Point mutations in a minibinder against FdxN element excision controlling factor protein

The target was the bacterial FdxN element excision controlling factor protein.

Target sequence: MADIVIYRETIRKYLQDYANLVASSALETEQAIETEVVFDTEHDHYQLVNVGWQDEHRIYGCVVHIDIKDDKLWIQHNGTELPVAEDLARLGIPKDHIVLGFQAPIRRQYSDFAVN

Starting minibinder sequence: SPVEDAVIEEMREYASRVMQASADLVRAPGPVDPEKVREAIARAEAASAEIYGVSDRSNFADDTKAQIFMAAFMVTNYIRLLRKRLQ

This is the structural model for those sequences.
């Protein structure tokens, strides 16, 4: 049913493409900020993290966090403008294999995505 | 602290609302109305400044301030994508 190898490759490419876009668009004042890929294929945790400084402001935190749990993609955090769930669906992930993990469980029933 | 955690989440939600309100302008397949893009940029710049101000004026822990600054920075990235639509 689920092809976990394809799911892993889809997530990694999606996140890496975003990281590359941000890096190629960075302003000079943003050069001390990195968008790091943190991929754990053993336990299926996939994150982008910003680490750095913009002037005297500390820039540190999760940009996007996706897990694979029970053969489904859990979007645990989306700090971007991207419609991550819809993008993953367009890339071929069945909508009932995508969970909006950043929403309280009771709220998930109002979309085409899986509740769990 | 629970108070600081609540502020972090509030700022993240605010940033998300601002970015989602005009996300269609970033992804539209054809030309976009430049005035709508400029309006979206103005709202996003105001939001980013408000979020930075919450952190700068606070007596929060450094790590809490960093998480709030991060939310503002995500809005800044969004502004950059909007500006590309004016090109």
């Amino acid at each position: 049913m689920a092809d976990i190898v394809i799911y892993r490759e889809t997530i990694r490419k999606y996140l890496q493409d975003y990281a590359n876009l941000v890096a190629s668009s960075a302003l000079e004042t943003e050069q001390a900020i990195e968008t790091e890929v943190v991929f754990d294929t053993e336990h299926d945790h996939y994150q982008l993290v910003n680490v750095g400084w913009q002037d005297e402001h500390r820039i540190y935190g999760c940009v996007v966090h996706i897990d694979i749990k029970d053969d489904k993609l859990w979007i645990q955090h989306n700090g971007t403008e991207l419609p991550v769930a819809e993008d993953l669906a367009r890339l071929g992930i069945p909508k009932d294999h995508i969970v909006l993990g950043f929403q309280a469980p009771i709220r998930r029933q109002y979309s085409d995505f899986a509740v769990n | 602290s629970p108070v600081e955690d609540a502020v972090i989440e509030e700022m993240r939600e605010y940033a998300s609302r601002v970015m989602q309100a005009s996300a269609d302008l970033v992804r539209a397949p054809g030309p976009v109305d430049p005035e709508k893009v400029r309006e979206a940029i103005a709202r996003a710049e105001a939001a980013s400044a408000e979020i930075y101000g919450v952190s700068d004026r606070s007596n929060f822990a450094d790590d809490t301030k960093a998480q709030i600054f991060m939310a503002a920075f995500m809005v800044t990235n969004y502004i950059r994508l909007l500006r590309k639509r004016l090109q």

All structures and effects on binding described here were computed rather than measured.

1. Once Y78A was introduced, the predicted interaction between binder and target weakened. In the starting design, Tyr78 on the binder's third helix lay against target Glu81. The alanine mutant could not be placed on the target with confidence, so its contacts were unknown, but a methyl group was probably too small to replace the ring's surface. The starting design remained the parent sequence, the one on which the next mutation was made.

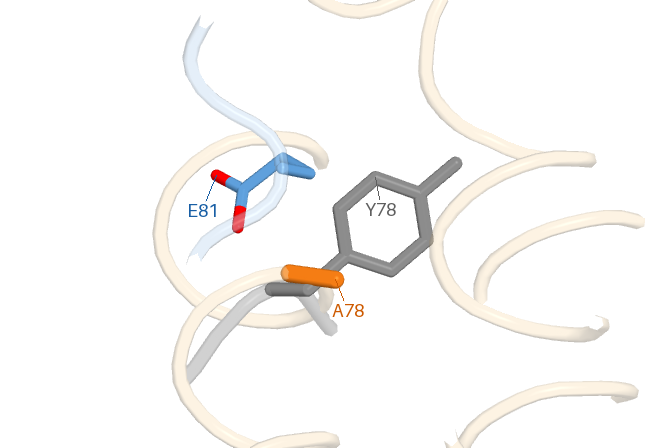
Y78A beside target Glu81, with the old side chain in gray, the new one in orange and the target residue in blue. In every panel, a dashed line is a polar contact in that particular model; the description keeps to bonds found in a majority of the models.

2. Judged against the parent sequence, the T76R mutant's modelled hold on the target was looser. Thr76, on the binder's third helix, had only grazed target Glu30. An arginine might have been expected to pair with that carboxylate, but no reliable bound arrangement emerged, and the cause of the loss stayed unclear. Threonine was kept.

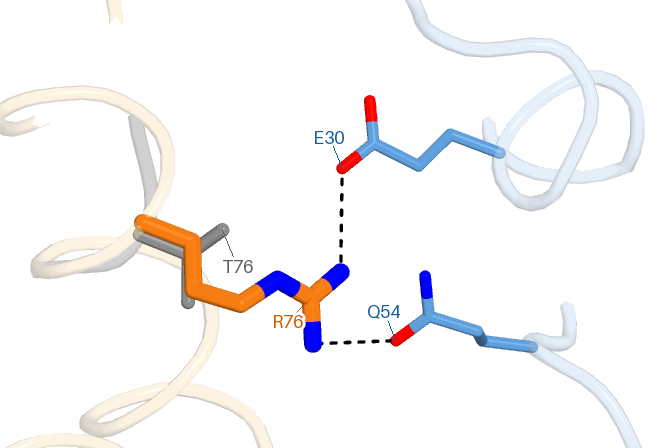
T76R with target Glu30 and Gln54.

3. Of the parent sequence and the D56Q mutant, the better predicted binder was the parent. Asp56, on the binder's second helix, made only glancing contact with target His57. The position of the mutant on the target was uncertain, so a preference for a short, acidic side chain near that histidine could only be conjectured. The mutation was dropped.

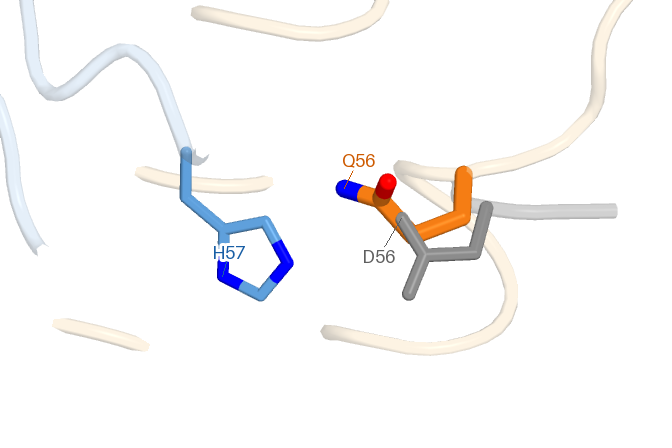
D56Q near target His57, with the mutant laid onto the parent's pose.

4. The M70N mutant gained a great deal of predicted affinity. Met70, on the binder's third helix, had rested against Asn50, Tyr60, Gly61 and Val63 in the target's strands. Asparagine kept the contacts with Tyr60 and Gly61, exchanged Val63 for Ile59, and formed a hydrogen bond with Asn50. Nearby, binder Met74 lost contact with target Gly79. The gain plausibly came from giving the target's amide a compact polar partner in place of a long, largely nonpolar one. This mutant became the parent sequence.

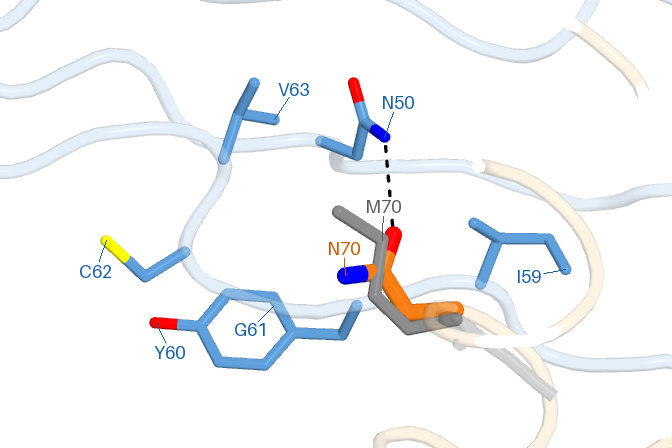
M70N among target Asn50, Ile59, Tyr60, Gly61, Cys62 and Val63.

5. With F69N added, the computed interaction strengthened. Phe69, on the binder's third helix, had leaned on target His57. Asparagine preserved that contact and added a hydrogen bond to the backbone of target Arg58, while binder Ala66 came against target Tyr60. A backbone polar group can pair with an amide as it cannot with a phenyl ring, which probably accounted for the improvement. The parent sequence now carried F69N/M70N.

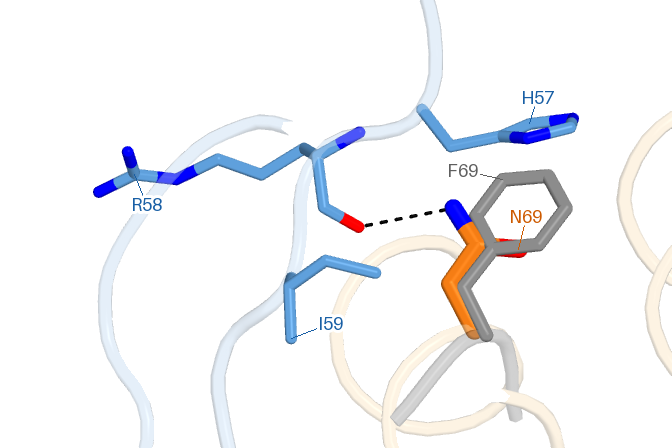
F69N alongside target His57, Arg58 and Ile59.

6. Compared with the parent sequence, the R80V mutant was predicted to hold the target neither more firmly nor more loosely. Arg80, on the binder's third helix, had formed a salt bridge with target Glu30, hydrogen-bonded to the backbone of Ser25, and lain against Ser25 and Leu27. Valine merely brushed target Ser25 and Thr29, and binder Phe73 traded target Glu30 for Gln31. The arginine's bonds may have done little more than repay the cost of ordering and desolvating a long, charged side chain. The parent sequence stood.

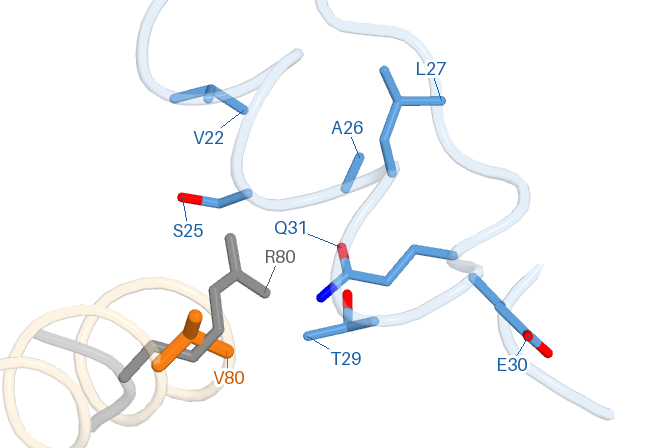
R80V with target residues including Ser25, Leu27, Thr29 and Glu30.

7. Between the parent sequence and the R80N mutant, the predictions favored the mutant. Asparagine stayed against target Ser25 and replaced the salt bridge to Glu30 with a hydrogen bond, giving up the backbone bond and the contact with Leu27. Elsewhere, binder Met74 regained target Gly79, binder Asn77 met target Val22, and binder Arg27 moved from target Pro83 to Leu82, although binder Tyr52 lost its hydrogen bond to target Gln54. Since valine had brought no gain, a short side chain that still bonded to Glu30 seemed to be what helped. The parent sequence became F69N/M70N/R80N.

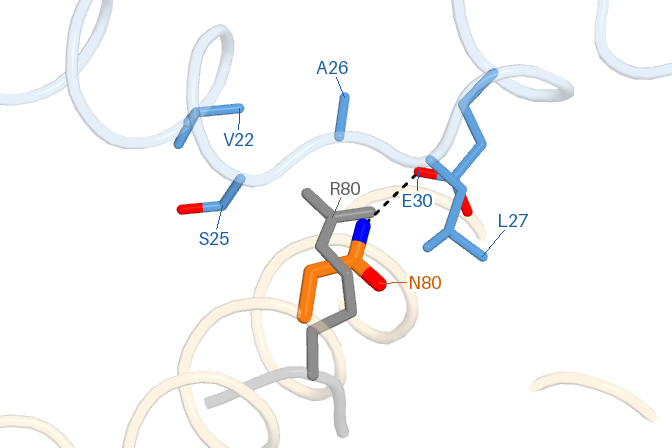
R80N with target Val22, Ser25, Ala26, Leu27 and Glu30.

8. The A66F mutant lost predicted affinity. Ala66, on the binder's third helix, had nestled against target Arg58 and Tyr60, close enough for a hydrogen bond between its own backbone and that of Tyr60. Phenylalanine retained only the contact with Arg58, and target Ile59 now touched binder Tyr52 and no longer binder Asn70. The bulky ring probably kept the two backbones apart. Alanine was retained.

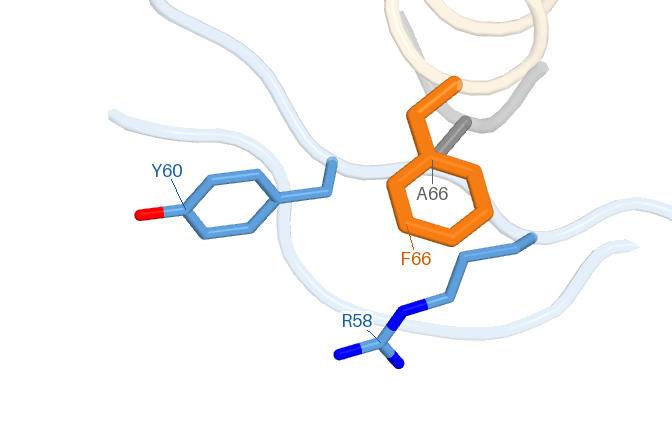
A66F next to target Arg58 and Tyr60.

9. When Y78W was introduced, the modelled interaction weakened. Tryptophan lay against target Glu81 as tyrosine had, but binder Arg27 lost both its contact with target Leu82 and its salt bridge to Asp87, and binder Asn77 parted from target Val22. The larger ring may have altered how the binder sat. Tyrosine, which had outperformed both a smaller and a larger replacement, stayed in place.

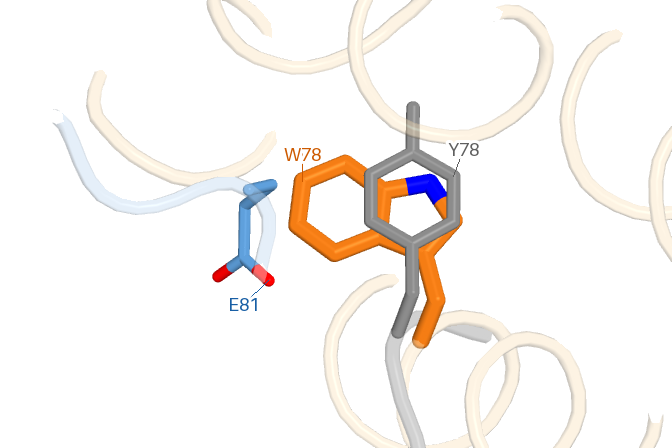
Y78W beside target Glu81.

10. Set against the parent sequence, the N80Y mutant had a looser predicted grip on the target. Tyrosine still touched target Ser25 and reached Glu28 and Thr29, hydrogen-bonding to Glu28 instead of Glu30. Binder Phe73 shifted from target Glu30 to Gln31, binder Arg27 returned from target Leu82 to Pro83, and binder Met74 lost target Gly79. The new local contacts apparently did not make up for the fit that the small amide allowed, and Asn80 was kept.

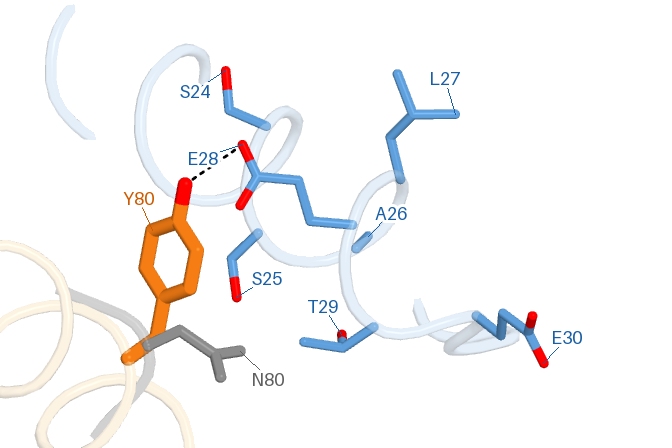
N80Y along the target segment from Ser24 to Glu30.

11. Of the parent sequence and the F73Y mutant, neither was clearly the better predicted binder. At this position on the binder's third helix, both rings lay against target Glu30, Ile33, Asn50 and Ile59. The added hydroxyl found no hydrogen-bond partner on the target, which was consistent with its lack of effect. Phenylalanine remained.

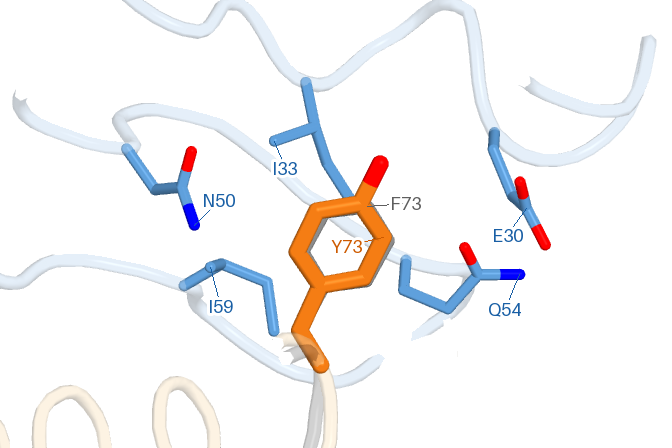
F73Y among target Glu30, Ile33, Asn50, Gln54 and Ile59.

12. The K84R mutant kept about the same predicted affinity. Lys84, near the end of the binder's third helix, had touched Ser25 on a target helix, whereas arginine touched target Leu21. One long, positive side chain appeared to serve as well as the other, and neither formed a salt bridge with the target. The mutation was not carried forward.

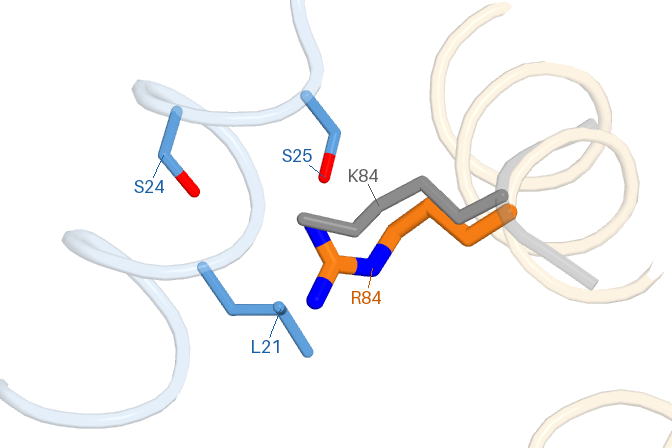
K84R with target Leu21, Ser24 and Ser25.

13. After Q20R was introduced, the computed interaction persisted essentially unaltered. Gln20, on the binder's first helix, had hydrogen-bonded to the backbone of target Glu81 in the starting design, but in the parent sequence it only skimmed Thr80 and Glu81. Arginine made no lasting contact despite the nearby acid, and there was presumably little to lose. Glutamine was retained.

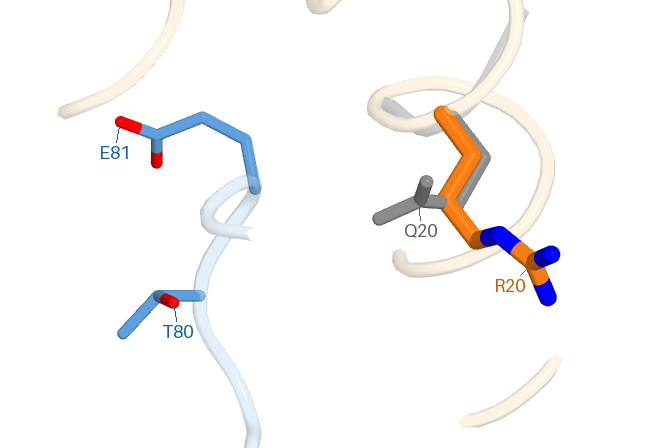
Q20R near target Thr80 and Glu81.

14. Relative to the parent sequence, the F73V mutant's predicted hold was about as firm. Valine kept the contacts with target Ile33 and Ile59 and gave up those with Glu30 and Asn50. Together with the tyrosine result, this suggested that any benefit from binder position 73 lay in covering the nonpolar isoleucines, which did not require an aromatic ring. The parent sequence was unchanged.

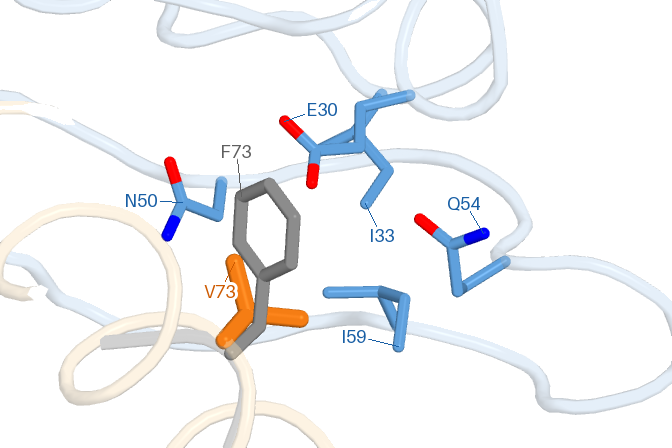
F73V among target Glu30, Ile33, Asn50, Gln54 and Ile59.

15. Between the parent sequence and the D24S mutant, the predictions showed no clear preference. Neither aspartate nor serine at this site on the binder's first helix engaged the target consistently, which probably explained why removing the charge mattered so little. Aspartate stayed.

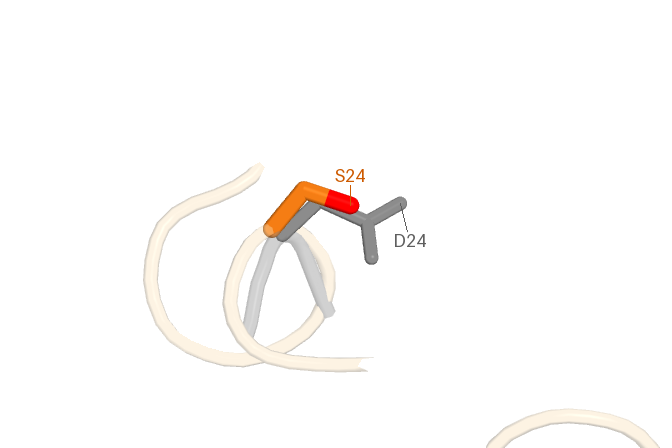
D24S on the binder, with no target residue close enough to be drawn.

16. The M74N mutant roughly maintained its predicted affinity. Met74, on the binder's third helix, had lain against target Val63, Gly79 and Thr80. Of these, asparagine kept only Gly79, but it hydrogen-bonded to that residue's backbone and to target Asn50. Binder Gln20 gained a hydrogen bond to the backbone of target Thr80 and binder Leu81 met target Tyr18, while binder Arg27 and Ala66 lost their packing against target Leu82 and Tyr60, respectively. The gains and losses seemed to cancel, and methionine was kept.

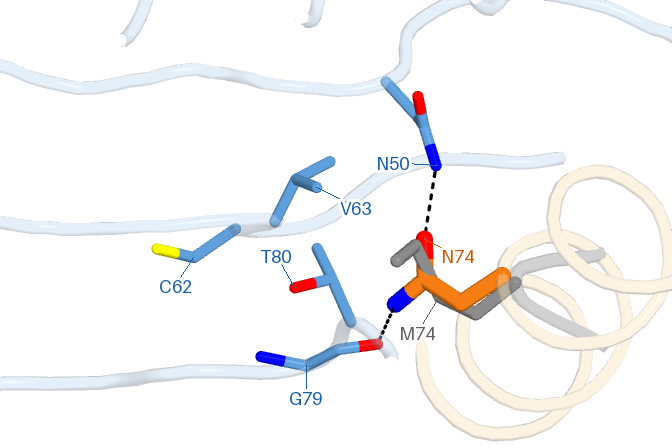
M74N with target Asn50, Cys62, Val63, Gly79 and Thr80.

The best design overall was F69N/M70N/R80N, which had a confidently modelled interface and was predicted to bind far better than the starting design.

Final sequence: SPVEDAVIEEMREYASRVMQASADLVRAPGPVDPEKVREAIARAEAASAEIYGVSDRSNFADDTKAQINNAAFMVTNYINLLRKRLQ

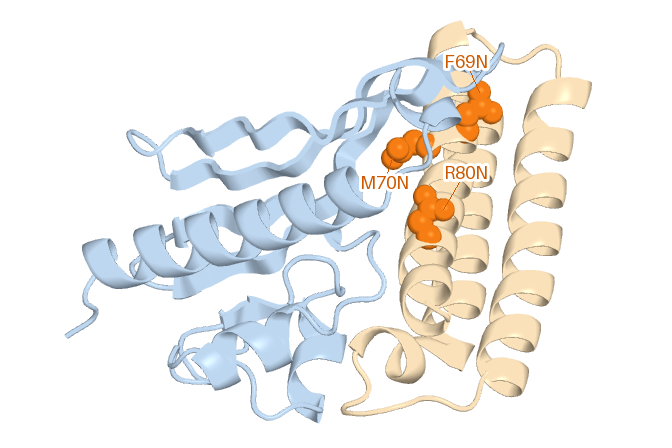
The whole final complex, with the target in pale blue, the binder in pale orange and the side chains that differ from the start as orange spheres.

The predictions favored a binder whose third helix met the target with short, polar side chains at specific points. Binder Asn70, bonded to target Asn50, gave the largest gain, followed by Asn69 at the backbone of target Arg58 and Asn80 at target Glu30. A small residue was preferred at binder position 66, where the backbone approached target Tyr60, and tyrosine was the best residue tried at position 78, against target Glu81. Position 73 accepted either an aromatic ring or valine over target Ile33 and Ile59, and position 74 accepted either methionine's packing or asparagine's hydrogen bonds. From the other helices of the final design, Asp56 hydrogen-bonded to target His57, and Arg27, which was never varied, formed a salt bridge with target Asp87.

The mutations tried at binder positions 20, 24 and 84 made little difference. The predictions argued against phenylalanine at 66 or 69, methionine at 70, arginine at 76, glutamine at 56, and alanine or tryptophan at 78, while arginine, valine and tyrosine all fell short of asparagine at 80. No enlargement of a side chain improved predicted binding, and every gain came from a compact amide within reach of a polar partner on the target.